Sequence determinants of predicted nanobody binding to a DUF1292 domain-containing protein

One helical tryptophan stood out in the site studied here, a broad aromatic surface with acidic residues on either side. It belonged to a DUF1292 domain-containing protein from Bacillales, the target of a nanobody whose edits are described below. No experimental measurements were used; the structures and the binding effects alike were computational predictions. Numbering runs sequentially along each chain.

Target sequence: MNETYRETSGLTEAFGPDLILEDERGHEEHYRVVTEMEIDQQHYAVLRLHGDPDEEAFLFRVVPDGDGFIVEDVEDDDEWERAAEVYRQIVCRH

Starting nanobody: QVQLVESGGGLVQAGGSLRLSCAASGFISNVWRMEWYRQAPGKEREGVALIYGDGHGTRYADSVKGRFTISRDNAKNTVYLQMNSLKPEDTAVYYCNVFSRPSVNPFRDYWGQGTQVTVSA

Here is the predicted structure of the unmutated complex.
Amino acid sequence: MNETYRETSGLTEAFGPDLILEDERGHEEHYRVVTEMEIDQQHYAVLRLHGDPDEEAFLFRVVPDGDGFIVEDVEDDDEWERAAEVYRQIVCRH
Amino acid sequence: QVQLVESGGGLVQAGGSLRLSCAASGFISNVWRMEWYRQAPGKEREGVALIYGDGHGTRYADSVKGRFTISRDNAKNTVYLQMNSLKPEDTAVYYCNVFSRPSVNPFRDYWGQGTQVTVSA
Repeated sequence: MNETYRETSGLTEAFGPDLILEDERGHEEHYRVVTEMEIDQQHYAVLRLHGDPDEEAFLFRVVPDGDGFIVEDVEDDDEWERAAEVYRQIVCRH
Repeated sequence: QVQLVESGGGLVQAGGSLRLSCAASGFISNVWRMEWYRQAPGKEREGVALIYGDGHGTRYADSVKGRFTISRDNAKNTVYLQMNSLKPEDTAVYYCNVFSRPSVNPFRDYWGQGTQVTVSA
């Protein structure tokens, strides 16, 4: 079940643990990277909003885009559940 | 704003039983799953039992199969852990976890503060 995933740090190493991303309306929101992981060569990250008392989290697919990246919502239920299970396993080990 | 509160822990002799409860202080929507974890001194936190929010059933760690039963009250997102035939190695702080998933984002990963279970020989 967990042989094809690894915890990673690519975003954090490239851009630091604090990211500024635009929401669907173009508004900038400030995030902190909580966990990064690769599953079957696909990159994912779990982020939390700055100033939120660590209650809400966002699970994104991370895709290269030129010199940077974009984030995509994981809308497929099977993909989301697989990524969330990996996140849980990582969080539980720490 | 929502907090999980575990209760039902305590001191019990080996072979005894305890029933843990995990109550939320408010409504939690779109529950994907609820889980009990435990952590003994000097050890990593480990999963004990889980129950899925969509009705796919339950899972248990091998060390507790046949002895522990997880259940839930669907109306209140309350989860229970019935612990029978307790052994000293079950001594740990038991934590409740609820994982809430809306259709896309955000999601919420709620943890309780823990309840101590101590099983004496």

The tryptophan was the target's Trp80. Around it lay a nonpolar patch (Val46, Ala57, Phe58, Leu59, Tyr87), a set of acids (Glu55, Glu56, Asp73, Asp77, Glu81, Glu85) and one prominent base, Arg88. In the starting model, binder Trp32 in CDR1 lay against Trp80, while binder Arg33 and Glu35 formed salt bridges with target Glu85 and Arg88. CDR3 supplied most of the rest, with Phe107 in the nonpolar patch. Each mutant below carried two edits and was compared with the running best, at first the starting nanobody.

The first mutant had histidine in place of Arg101 and phenylalanine in place of Asn105, both in CDR3. Arg101 had formed a salt bridge with target Asp77 and lain against Trp80; the Asn105 side chain had hydrogen-bonded to Asp73 and to the backbone of Leu59, and touched Phe58. The mutant ranked far worse, and the running best was kept. The model gave no reliable placement for either new residue. A likely reason is the loss of a full positive charge and of a polar side chain beside acidic residues.

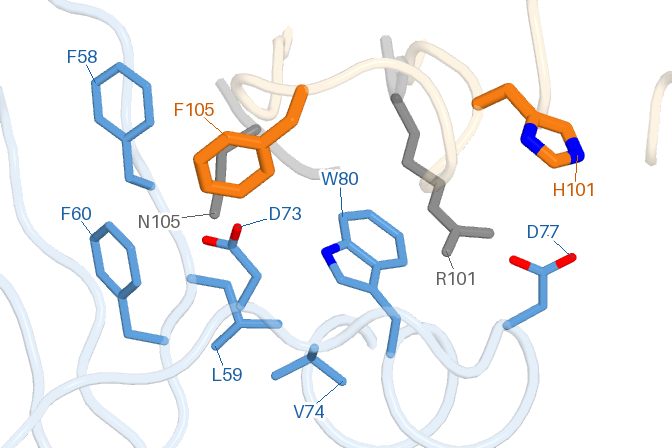
Close-up of phenylalanine in place of Asn105 and histidine in place of Arg101, with old side chains gray, new ones orange and target residues, including Phe58, Asp73, Asp77 and Trp80, blue. Here and below, any dashes link polar atoms that lie close in one sampled model; some don't hold up in repeat predictions, and the text doesn't count them.

The second mutant put histidine in place of both Phe107 and Arg108. Phe107 had filled the patch formed by target Val46, Ala57, Phe58, Leu59, Trp80 and Tyr87, and its backbone had paired with that of Ala57. Arg108 had made a salt bridge with Glu56. Computed binding went down sharply, so neither edit was carried forward. The new contacts could not be modelled with confidence. Histidine is more polar than phenylalanine, which probably suited the nonpolar patch poorly.

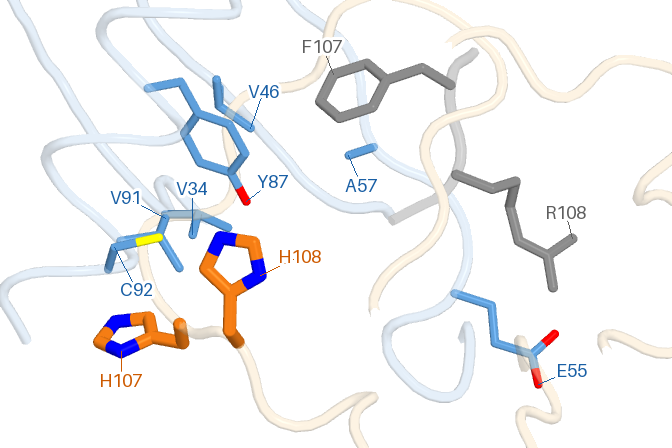
Close-up of histidine in place of Phe107 and Arg108, laid onto the earlier design's pose, with target Val46, Glu55, Ala57 and Tyr87 among the residues drawn.

Next came leucine in place of Phe107 and glutamine in place of Arg108, at the same two contact points. This pair, too, was predicted to be strongly harmful, and the starting nanobody remained the running best. Again the predicted interface was too uncertain to read. Leucine is nonpolar but has no aromatic ring, and glutamine carries no charge to offer Glu56; either loss could have contributed.

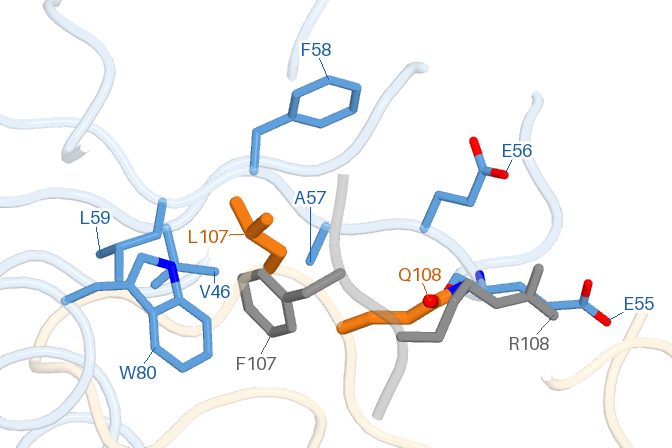
Close-up of leucine in place of Phe107 and glutamine in place of Arg108, laid onto the earlier design's pose, with target Val46, Glu56, Phe58 and Trp80 among the residues drawn.

Another mutant carried proline in place of Val104 and arginine in place of Pro106. Val104 had rested on target Asp73, and Pro106 on Glu56 and Phe58. The mutant ranked worse, though not by the widest of margins, and was set aside. No dependable contacts were modelled for the new residues. Arginine could in principle have met Glu56, but it is larger and far more polar than the proline that had touched Phe58, which may have outweighed that.

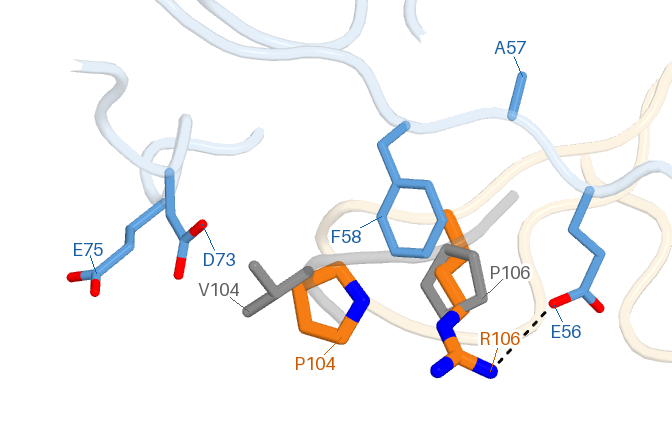
Close-up of arginine in place of Pro106 and proline in place of Val104, with target Glu56, Phe58, Asp73 and Glu75 among the residues drawn.

Position 101 was then edited to serine and Asn105 to aspartate. The old residues were those already described: Arg101 bound to target Asp77 and lying on Trp80, and Asn105 hydrogen-bonded to Asp73 and Leu59. Computed binding fell by a large margin, and the running best did not change. The model offered no trusted pose. Serine cannot replace the lost positive charge, and aspartate would bring a negative charge toward Asp73, so repulsion is a plausible cause.

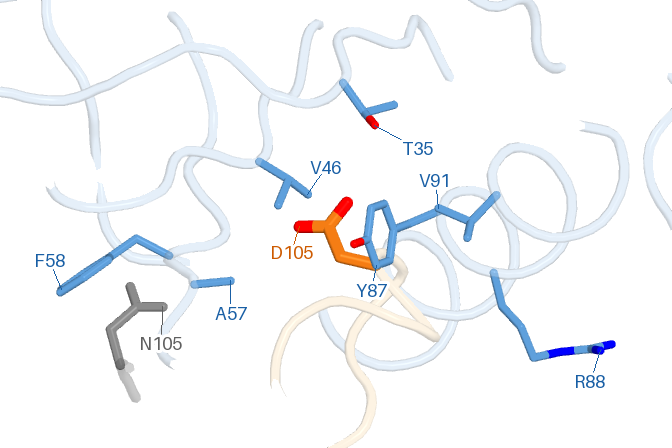
Close-up of aspartate in place of Asn105, laid onto the earlier design's pose, with target Ala57, Phe58, Tyr87 and Arg88 among the residues drawn.

The following mutant had tyrosine in place of Arg108 and valine in place of Asp109. Arg108 had its salt bridge with target Glu56, whereas Asp109 had made only marginal contact with Arg48 and Tyr87. The pair was predicted to be very helpful, ranked far better and became the running best. Tyr108 touched Glu55 and Glu56 and hydrogen-bonded to Glu56, while the backbone of Val109 paired with that of Glu55. Elsewhere, the Arg101 side chain gained a hydrogen bond to the backbone of Val74, Tyr110 came to rest on Glu55, and Phe99 lost Trp80. Removing a negative charge near Glu55 probably helped, but the two edits were not separated.

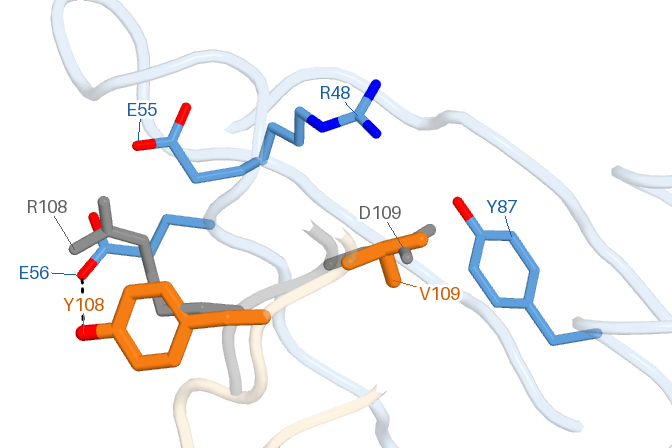
Close-up of tyrosine in place of Arg108 and valine in place of Asp109, with target Arg48, Glu55, Glu56 and Tyr87 drawn.

On this new background, valine replaced Phe99 and lysine replaced Tyr108. Phe99 had lain against target Tyr87 and Arg88; Tyr108 had the contacts with Glu55 and Glu56 just described. The result ranked far worse, and Phe99 and Tyr108 were retained. Val99 only grazed Trp80, and Lys108 brushed the two glutamates without a firm contact. Trp32 and Arg33 gained polar contacts with Glu81, yet Phe107 lost Val46 and Arg101 lost Val74. Lysine has a charge suited to glutamate but lacks tyrosine's ring, a possible reason for the weaker contact.

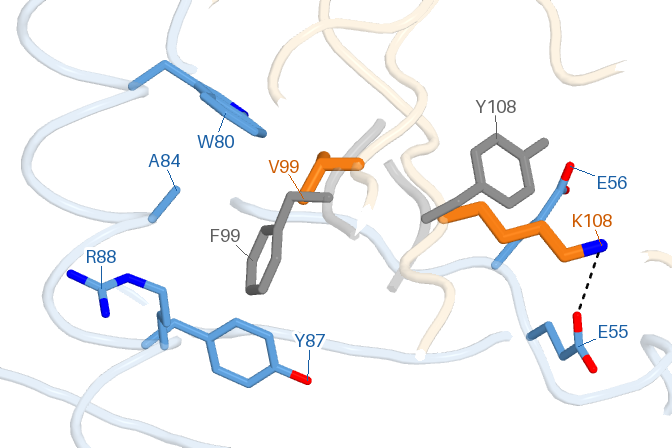
Close-up of lysine in place of Tyr108 and valine in place of Phe99, with target Glu55, Glu56, Trp80, Tyr87 and Arg88 among the residues drawn.

A further mutant placed isoleucine at Val104, which now touched target Asp73 and Glu75, and tyrosine at Phe107, still seated in the nonpolar patch. These look like small changes, one a slightly larger aliphatic residue and the other an added hydroxyl. They were nevertheless predicted to be strongly harmful, and the running best stood. No settled arrangement emerged. The hydroxyl may have been unwelcome among nonpolar neighbors, although the partner edit leaves this open.

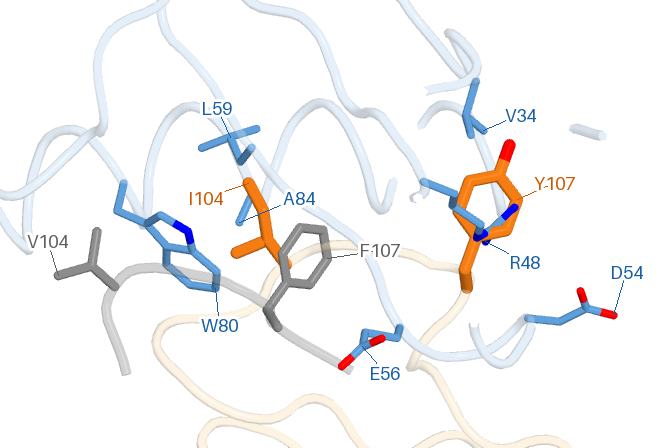
Close-up of tyrosine in place of Phe107 and isoleucine in place of Val104, laid onto the earlier design's pose, with target Arg48, Glu56, Leu59 and Trp80 among the residues drawn.

Proline in place of Asn105 and lysine in place of Phe107 were tried together. They removed the asparagine that had hydrogen-bonded to target Asp73 and Leu59, and the ring held between Phe58, Trp80 and Tyr87. Far weaker binding was predicted, and the edits were dropped. The new side chains had no well-defined contacts in the model. Proline's side chain cannot form those hydrogen bonds, and lysine would bring a charge into a mainly nonpolar patch.

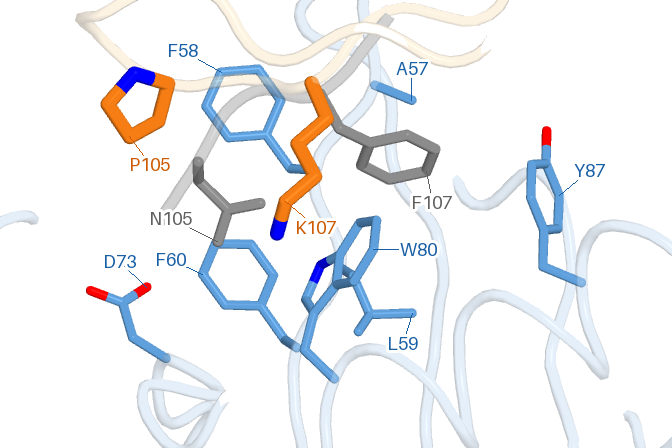
Close-up of lysine in place of Phe107 and proline in place of Asn105, laid onto the earlier design's pose, with target Phe58, Asp73, Trp80 and Tyr87 among the residues drawn.

Phenylalanine in place of Val104 was combined with glycine in place of Val109. Val104 had touched target Asp73 and Glu75; Val109 had contributed its backbone pairing with Glu55. The mutant ranked far worse and was not carried forward. Its interface could not be predicted reliably. Phenylalanine is much bulkier than valine and glycine has no side chain at all, so a misfit in size is likely, at one position or both.

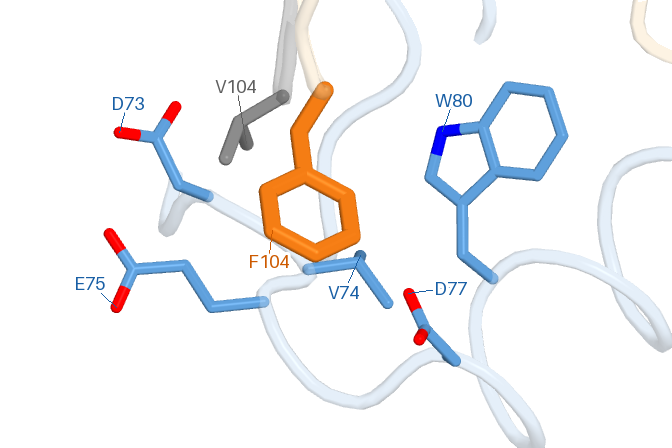
Close-up of phenylalanine in place of Val104, with target Asp73, Val74, Glu75, Asp77 and Trp80 drawn.

Arginine then took the place of Phe99, which had lain on target Tyr87 and Arg88, and isoleucine the place of Val109, with its backbone link to Glu55. Computed binding went down by a large amount, leaving the running best as it was. Neither new residue was placed with confidence. Repulsion between the new arginine and target Arg88 is the simplest explanation, though the isoleucine cannot be excluded.

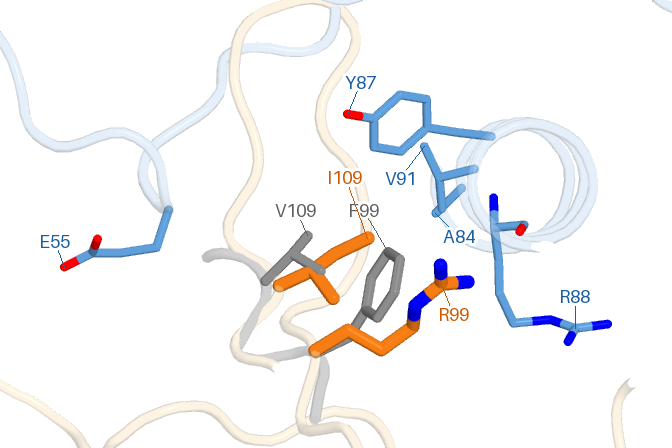
Close-up of arginine in place of Phe99 and isoleucine in place of Val109, laid onto the earlier design's pose, with target Glu55, Tyr87 and Arg88 among the residues drawn.

Serine in place of Asn97 was paired with valine in place of Phe99. Asn97 had made no lasting contact with the target, while Phe99 had touched Tyr87 and Arg88. This mutant was predicted to be helpful; it ranked better and became the running best. Ser97 hydrogen-bonded to Arg88, Val99 kept its contact with Arg88 but not Tyr87, and binder Arg59 gained a salt bridge with Glu85. The added polar contacts may account for the gain. Valine at position 99 had appeared earlier in a losing mutant beside Lys108, so it was evidently not ruinous in itself.

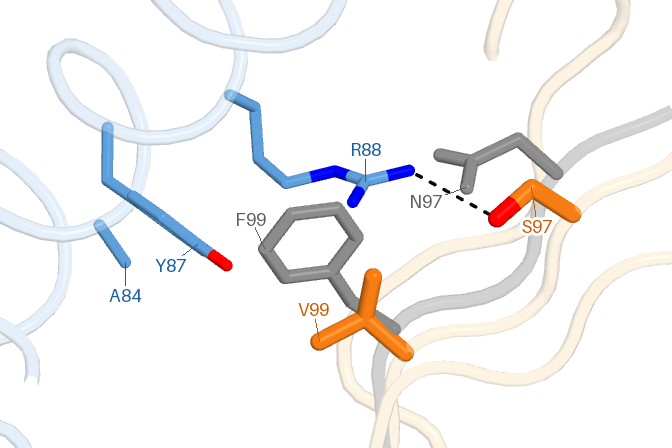
Close-up of valine in place of Phe99 and serine in place of Asn97, with target Ala84, Tyr87 and Arg88 drawn.

With those edits in place, serine replaced Arg101 and leucine replaced Phe107. Arg101 held its salt bridge with target Asp77, its hydrogen bond to the Val74 backbone and its contact with Trp80; Phe107 filled the nonpolar patch. The pair was predicted to be severely harmful, and both original residues stayed. The model gave no clear replacement contacts. Loss of charge at one position and of an aromatic ring at the other fits the result, as it did when each edit appeared with a different partner.

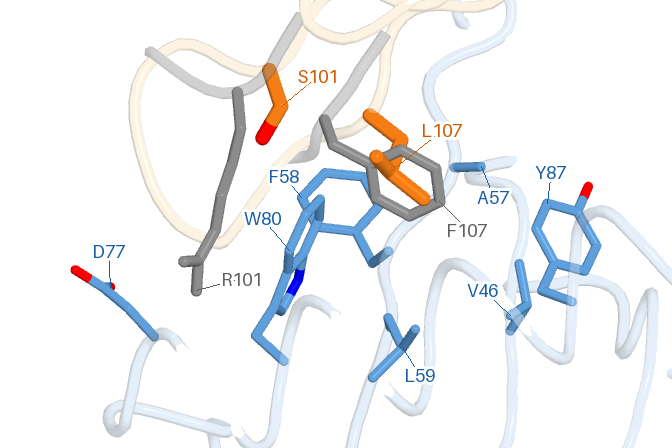
Close-up of leucine in place of Phe107 and serine in place of Arg101, with target Val46, Phe58, Asp77, Trp80 and Tyr87 among the residues drawn.

Histidine in place of Val104 and arginine in place of Val109 formed the next mutant. The two valines had contacted target Asp73 and Glu75, and the Glu55 backbone, respectively. Although basic side chains might seem suited to so acidic a region, this mutant ranked far worse and was rejected. Its contacts remained unresolved. Both replacements are larger and more polar than valine, which may have mattered more than any attraction to the acids.

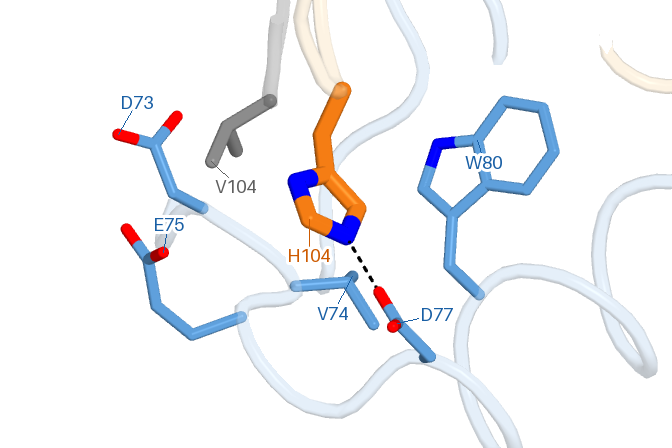
Close-up of histidine in place of Val104, with target Asp73, Val74, Glu75, Asp77 and Trp80 drawn.

Glutamate in place of Asn105 was tested with methionine in place of Phe107, again altering the hydrogen bonds to target Asp73 and Leu59 and the filling of the nonpolar patch. A large drop in computed binding followed, and the running best was unchanged. No firm pose was obtained. Glutamate would set like charge near Asp73, and methionine, though nonpolar, lacks the aromatic ring.

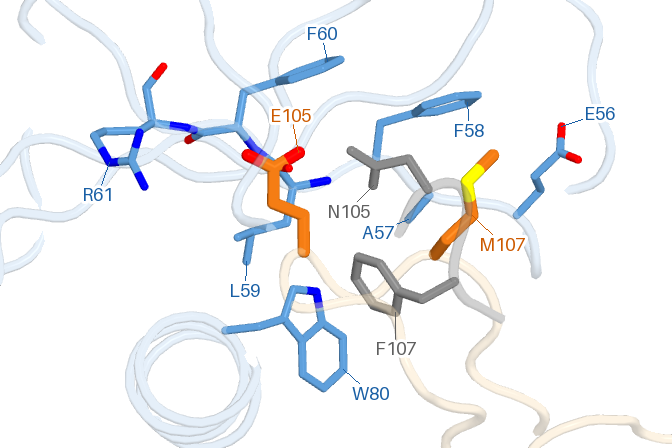
Close-up of methionine in place of Phe107 and glutamate in place of Asn105, laid onto the earlier design's pose, with target Glu56, Phe58, Leu59 and Trp80 among the residues drawn.

Glutamate in place of Ser29 in CDR1 was joined by tryptophan in place of Leu50 in CDR2. Neither old residue had a steady contact with the target. The mutant ranked better and replaced the running best. Neither new side chain reached the target either; the one gain recorded was contact between Val109 and target Arg88. The contacts therefore do not explain the improvement, and any effect of the two edits would have to be indirect.

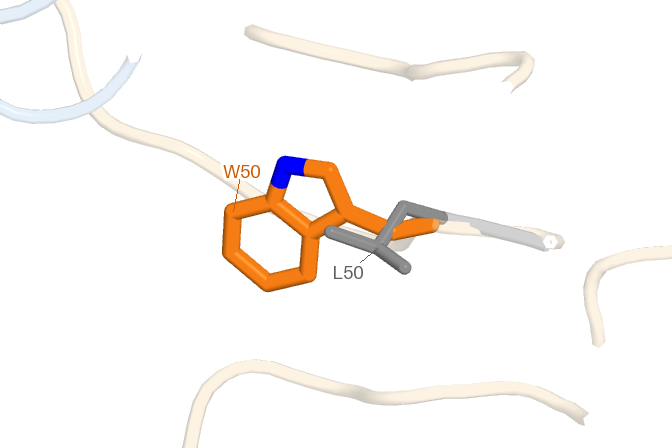
Close-up of tryptophan in place of Leu50, with no target residue close enough to be drawn.

That mutant was the best overall, and its computed binding was far better than that of the starting nanobody. It combined Glu29, Trp50, Ser97, Val99, Tyr108 and Val109, and its interface was modelled with confidence.

Final nanobody: QVQLVESGGGLVQAGGSLRLSCAASGFIENVWRMEWYRQAPGKEREGVAWIYGDGHGTRYADSVKGRFTISRDNAKNTVYLQMNSLKPEDTAVYYCSVVSRPSVNPFYVYWGQGTQVTVSA

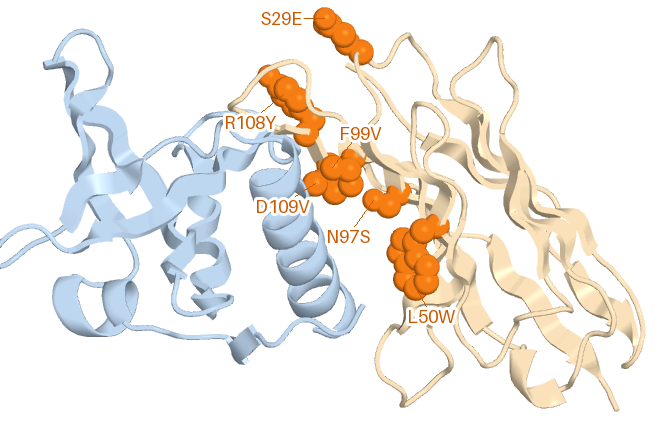
The whole final complex, with the target pale blue, the binder pale orange and the side chains that differ from the start shown as orange spheres.

Taken together, the predictions favored a CDR3 that matched the target's nonpolar patch and its acids separately. At position 107 they favored phenylalanine: histidine, leucine, tyrosine, lysine and methionine all appeared in losing mutants, though always with a second edit. Position 101 favored arginine, facing Asp77 and Trp80, over histidine or serine. Position 105 favored asparagine, an uncharged hydrogen-bonding residue; phenylalanine, proline and the acids aspartate and glutamate all lost. Position 104 favored valine over proline, isoleucine, phenylalanine or histidine, and Pro106 was best left alone, again with the caution that edits came in pairs.

Beside Glu55 and Glu56, tyrosine at 108 with valine at 109 was the favored combination, but their separate shares are unknown. Near target Arg88, a small polar residue at 97 and a modest nonpolar one at 99 were favored together, while arginine at 99 was best avoided. Trp32, Arg33, Glu35 and Arg59 were never edited; their modelled contacts with Trp80, Glu85 and Arg88 suggest keeping them. The benefit seen with Glu29 and Trp50 remains unexplained by contacts and is the least secure guide for a new design.